# Reading a nanobody interface, one mutation at a time

The starting design is a 125-residue nanobody (VHH) for which the modelling finds no reliable seat on its target, a bacterial ASCH domain-containing protein. Every structure and binding outcome here is a prediction, with no laboratory measurement behind it.

Target sequence: MRRMSFALTKEQVKNQSKNVTRRQGWANLKPGDLVQPVEKCMGLKKGEKQKLIGGPIRILSNRPEPVDAIRISKNECVREGFPDWTAREFIALYCATNKIKPGDTCNRIHFEYVNPL

Starting nanobody: QVQLVESGGGLVQAGGSLRLSCAASGFTFPPVVFAWFRRAPGKEREFVAAITVRRSSAYYADSVKGRFTISRDHAKNTVSLQMNSLRPEDTAVYYCAAITYYPDDYGILKVDFYWGQGTRVTVSA

Co-folded model of the target and the binder:
Amino acid sequence: MRRMSFALTKEQVKNQSKNVTRRQGWANLKPGDLVQPVEKCMGLKKGEKQKLIGGPIRILSNRPEPVDAIRISKNECVREGFPDWTAREFIALYCATNKIKPGDTCNRIHFEYVNPL
Amino acid sequence: QVQLVESGGGLVQAGGSLRLSCAASGFTFPPVVFAWFRRAPGKEREFVAAITVRRSSAYYADSVKGRFTISRDHAKNTVSLQMNSLRPEDTAVYYCAAITYYPDDYGILKVDFYWGQGTRVTVSA
């Protein structure tokens, strides 16, 4: 089972308010795949184990789209776990942290929680 | 010309506090997000905290949540990072960033990133 870091949205995964994540380099996830959310994948100290964030998630879809496509759907920021943010604010932060442009492609990954709260 | 000027870095003992400040000016298009990033020696730059301009909603990297607080003073056009309970692993150059977002004359969405020169924070054991 692959492990995916949700370091920036740990609380949204814990409370299960997030069900979409946009990622670079995860193009090979398929519907039905199981993934284990973790707090971080890198920077672990000697003997330190990855901290799990709840149980596994199941991939429902994975499609390439431009980052700025988030503007088309009114609820996308909510699904990303940022209910109080505008699409423009999300795009701005996403592009800064991932060093990409709004027109660049990301993988929009929609998922569900195997053990819902 | 856009300028971001960080201040407040220095040397501090573990468990101590520092407050970083960033003065921002010269924007043609107003920022939508201000952020702090940091780069430790030998590592890539990493996200620390962000604050939205519209609602001042804050967002933090997990490694600093509960210890760091980002804030804005709209009247002074400054962004601050209050860093408490500092640890040696917080040692880095800290960069203020401003992120603008707008459609151009052709409707193409543009995101521009503006970075300060950085302020050094050293946390001794």

Numbering runs sequentially along each chain, not by an antibody scheme. Target residues are always labelled as such; all others belong to the binder. Each mutant is built on, and compared with, the best design so far, called the current lead.

## 1. Y101L in CDR3

The predicted affinity of the Y101L mutant, set against the starting design, comes out ahead. The nanobody now takes a well-defined pose, in which L101 rests against target helix residues R88 and I91 and its backbone hydrogen-bonds to that arginine. Leucine plausibly fits their aliphatic surfaces better than a bulky tyrosine ring does. This mutant becomes the current lead.

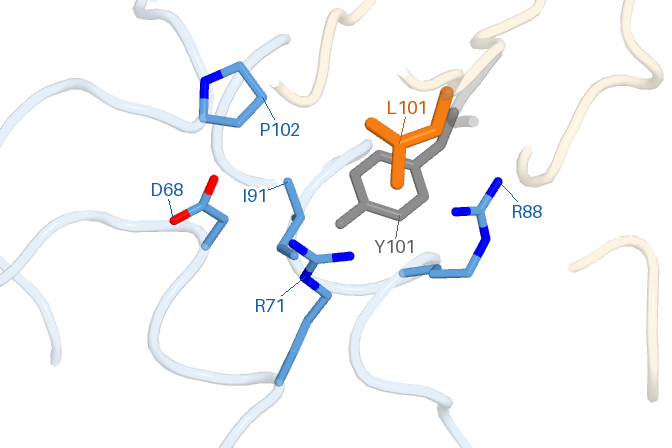
Y101L near target R88, I91 and P102, with the old side chain in gray, the new one in orange and target residues in blue. Throughout, dashed lines are the polar contacts of just the one model drawn; the text follows the consensus of the predictions, so the two can differ.

## 2. F113Y in CDR3

Following F113Y, the binder is expected to bind about as tightly as the current lead. Both rings lie against target A96. Tyrosine adds hydrogen bonds to the backbone of target C95 and A96, and V33 picks up target A92. The new bonds may only repay the cost of taking the hydroxyl out of water. F113 stays.

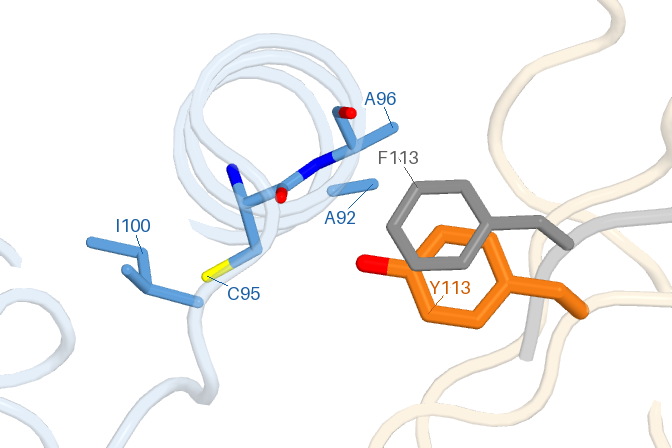
F113Y beside target A92, C95, A96 and I100.

## 3. R54Q in CDR2

Once R54Q is made, the modelled grip is looser than that of the current lead. R54 only grazes target T86 and E89, while Q54 hydrogen-bonds to target E89 through its own backbone. The cost may lie elsewhere: F47 leaves target L8, D62 stops packing against target K10, and Y59 loses its hydrogen bond to the backbone of target T9. The mutation is dropped.

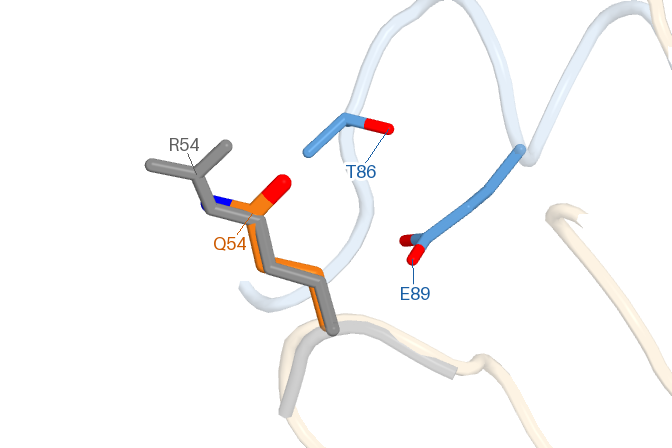
R54Q with target T86 and E89.

## 4. L101D in CDR3

Predicted binding with L101D worsens. Aspartate forms a salt bridge with target R88, and F37 gains contact with target A96, but the backbone hydrogen bond and leucine's packing against target R88 and I91 are gone. A charge pair on so short a side chain apparently cannot replace that close fit, and L101 remains.

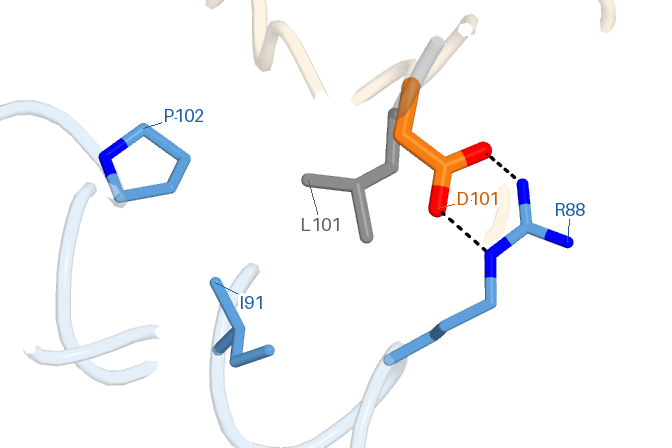
L101D among target R88, I91 and P102.

## 5. R55H in CDR2

The computed affinity of the R55H mutant falls behind that of the current lead. R55 merely brushes D84 in a target loop, yet with histidine the complex has no dependable pose. So faint a contact does not explain the loss, although a rigid ring may be awkward here. The lead is unchanged.

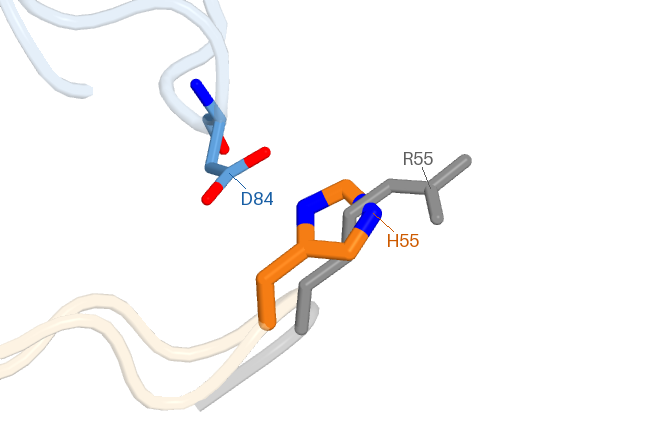
R55H next to target D84.

## 6. T52H in CDR2

Following T52H, the nanobody is predicted to bind far less tightly. T52 nestles against target W85 and E89, where a loop meets a helix, and the histidine mutant cannot be placed with confidence. The likely reading is that this space admits a compact threonine but not an imidazole ring. T52 is kept.

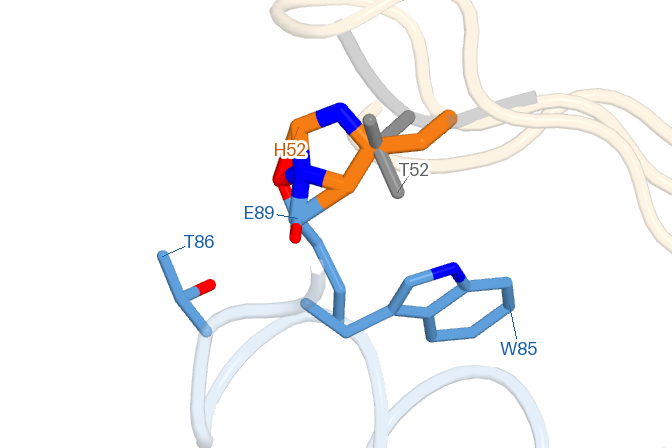
T52H alongside target W85, T86 and E89.

## 7. L101Q in CDR3

Once L101Q is made, the binder is expected to hold the target more loosely than the current lead does. Leucine's fit against target R88 and I91 gives way to an uncertain pose. A neutral amide may offer too little in return for the hydrophobic surface it replaces, so leucine stays.

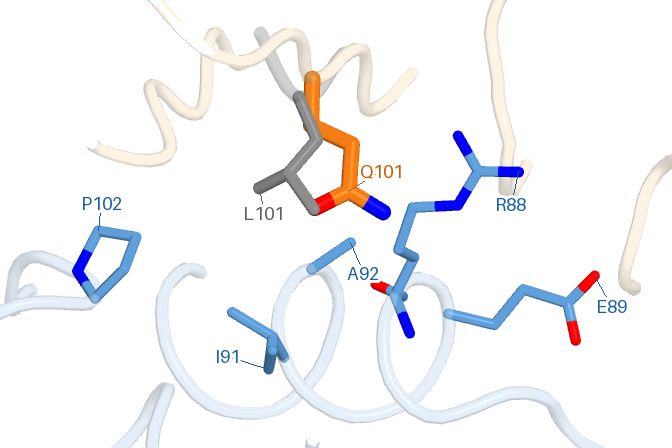
L101Q near target R88, E89, I91 and A92.

## 8. R55N in CDR2

Modelled binding with R55N improves. Asparagine, like arginine, only skims target D84, but its neighbours change. R54 now hydrogen-bonds to the backbone of target D84 and forms a salt bridge with target E89, and V33 settles against target W85. Meanwhile Y59 gives up target L8 and the backbone of target T9.

Being smaller than arginine or histidine, asparagine may let CDR2 sit so that R54 can engage. R55N joins Y101L in the current lead.

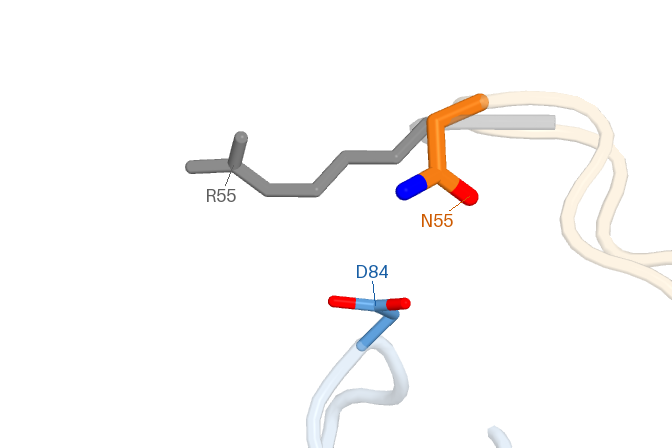
R55N beside target D84.

## 9. Y59D in CDR2

Set against the current lead, the Y59D mutant comes out behind in predicted affinity. Y59 hydrogen-bonds to target Q12 and the backbone of target G81, and its ring lies against target F82 and W85. Aspartate keeps only the contact with target F82, and V33 also loses target W85. A short, charged group seems a poor partner for this aromatic patch. Y59 is retained.

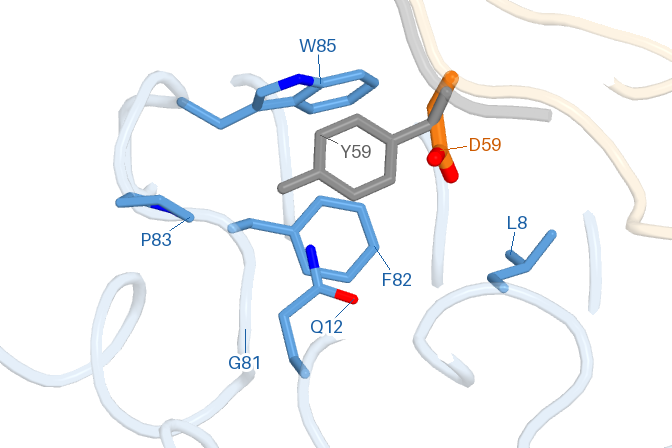
Y59D with target Q12, G81, F82 and W85.

## 10. R54N in CDR2

Following R54N, binding is computed to be far weaker. In the current lead, R54 spans the backbone of target D84, the surface of target T86 and the carboxylate of target E89. With asparagine, no trustworthy pose emerges, probably because it has neither the reach nor the charge for that role. R54 stays.

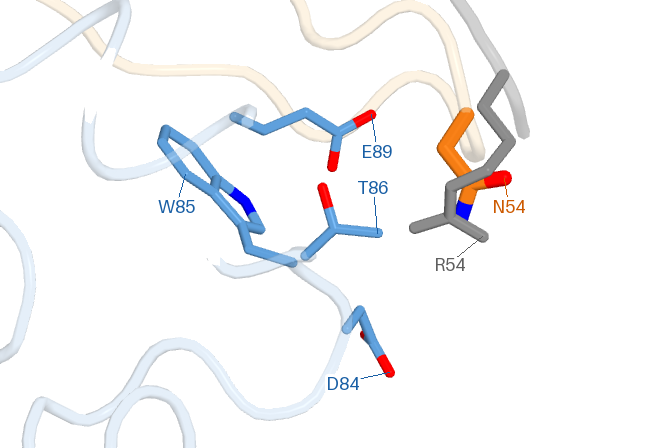
R54N near target D84, W85, T86 and E89.

## 11. F113Y in CDR3, with N55 present

Once F113Y is made on this newer lead, the predicted grip is about as tight as before. Phenylalanine touches target A96, whereas tyrosine covers target C95 as well and hydrogen-bonds to the backbone of target C95, A96 and I100. F37 gains target A96 while V111 loses target C95. Again, extra hydrogen bonds bring no clear advantage, and the mutation is not kept.

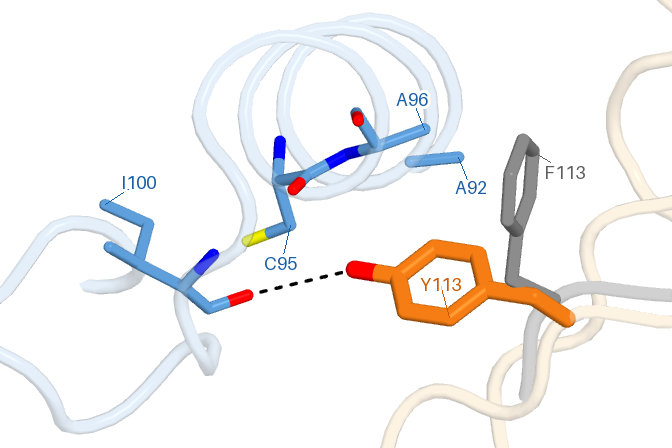
F113Y among target A92, C95, A96 and I100.

## 12. T52Q in CDR2

Predicted binding with T52Q worsens sharply. Threonine's snug position against target W85 and E89 is replaced by a complex with no settled pose. Glutamine is flexible where histidine is rigid, but both are larger than threonine, which points to size as the shared problem. T52 remains.

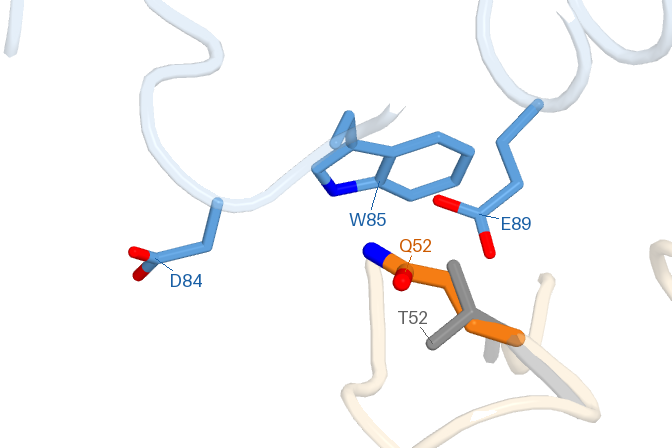
T52Q next to target D84, W85 and E89.

## 13. R54E in CDR2

The modelled affinity of the R54E mutant lands far behind that of the current lead. Arginine's salt bridge and its contacts with target D84 and T86 disappear. E54 makes a backbone hydrogen bond to target E89, but also brings its negative charge close to that glutamate, and repulsion is a likely penalty. Elsewhere, V33 loses target W85, while Y59 gains target L8 and L93 and D62 gains target A7. The lead keeps R54.

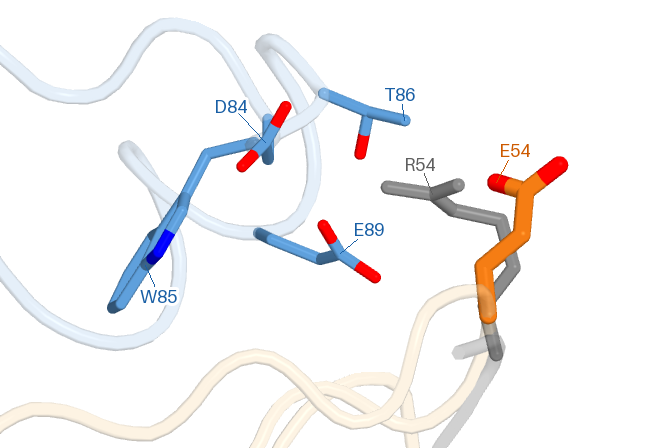
R54E alongside target D84, W85, T86 and E89.

## 14. F113V in CDR3

Following F113V, the nanobody is predicted to bind far more tightly. Valine sits against target A96 just as phenylalanine does, so the contacts do not account for the gain. Possibly a small branched side chain fits against this helix with less strain than either aromatic ring. F113V is carried into the current lead.

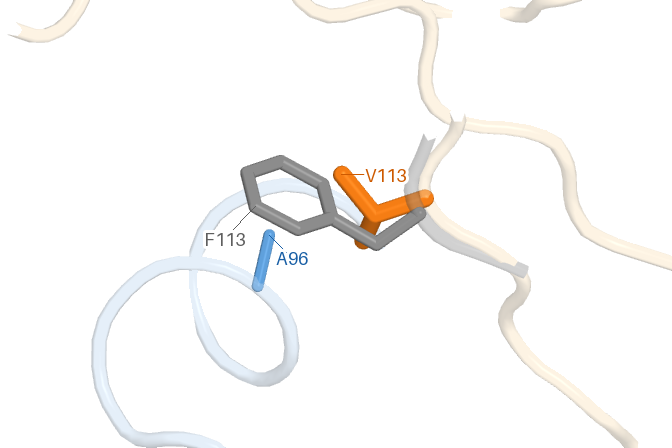
F113V beside target A96.

## 15. K110T in CDR3

Once K110T is made, the expected grip is about the same as that of the current lead. Lysine and threonine each make only glancing contact with P102 in a target loop, which suggests that length and charge matter little at this edge of the interface. K110 stays.

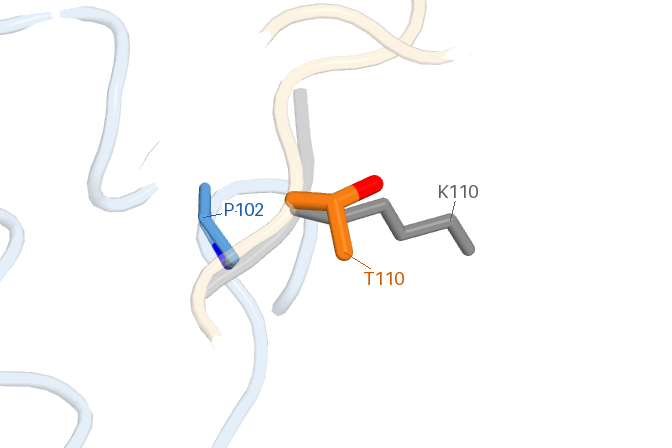
K110T near target P102.

## 16. L101E in CDR3

Computed binding with L101E holds. In the current lead, L101 packs against target R88 and hydrogen-bonds to it through the binder backbone. Glutamate preserves both interactions and adds a salt bridge, while V32 gains target E89 and V111 gains target I91 and A92.

Glutamate is longer than aspartate and has the charge that glutamine lacks, and perhaps it takes both to match leucine, though those mutants were built on an earlier lead. With no clear gain, L101 is kept.

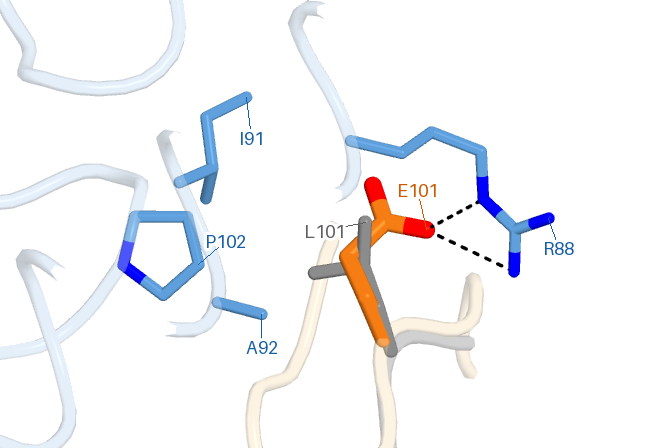
L101E with target R88, I91, A92 and P102.

## 17. V32I in CDR1

The predicted affinity of the V32I mutant comes out even with that of the current lead. Valine scarcely reaches target R88, E89 and A92, and the longer isoleucine rests against all of them. The added surface apparently contributes little on this partly charged stretch of helix, and V32 remains.

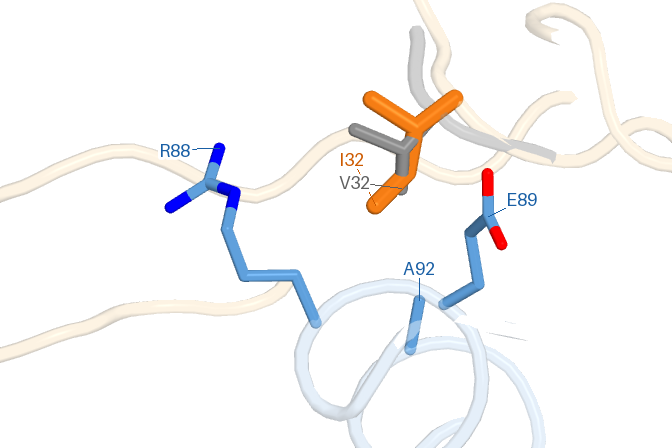
V32I among target R88, E89 and A92.

## The best-ranked design

The best design overall is mutant 14, which carries Y101L, R55N and F113V. It has a confidently modelled interface and is predicted to bind far better than the starting design.

Final sequence: QVQLVESGGGLVQAGGSLRLSCAASGFTFPPVVFAWFRRAPGKEREFVAAITVRNSSAYYADSVKGRFTISRDHAKNTVSLQMNSLRPEDTAVYYCAAITLYPDDYGILKVDVYWGQGTRVTVSA

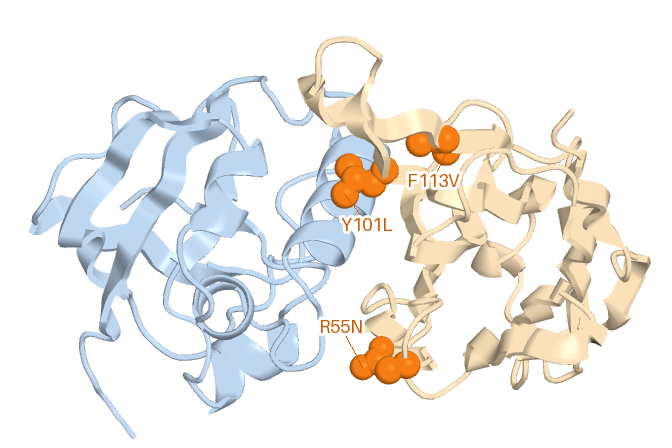
The whole final complex, with the target in pale blue, the binder in pale orange and the side chains that differ from the start as orange spheres.

## What this target wants from a binder

The predictions favor a CDR2 closely matched to the target surface from G81 to E89. That means a compact threonine at binder position 52, an arginine at 54 to pair with target E89, and a tyrosine at 59 to cover target F82 and W85 while making hydrogen bonds. At 55 they favor asparagine, which in the final model hydrogen-bonds to the backbone of target D84.

Along the target helix from R88 to T97, the favored side chains are mostly nonpolar. Leucine at binder position 101 suits target R88, with glutamate a comparable alternative, and valine at 113 does far better than phenylalanine against target A96. V33, F37, F47, A50, I99 and V111 also line this helix in the final model, though no mutant tests them.

The predictions argue against larger residues at 52, neutral amides or a negative charge at 54, histidine at 55, aspartate at 59, and tyrosine, aspartate or glutamine at 101. Added contacts alone are a poor guide: tyrosine at 113 and isoleucine at 32 both touch more of the target without improving predicted binding.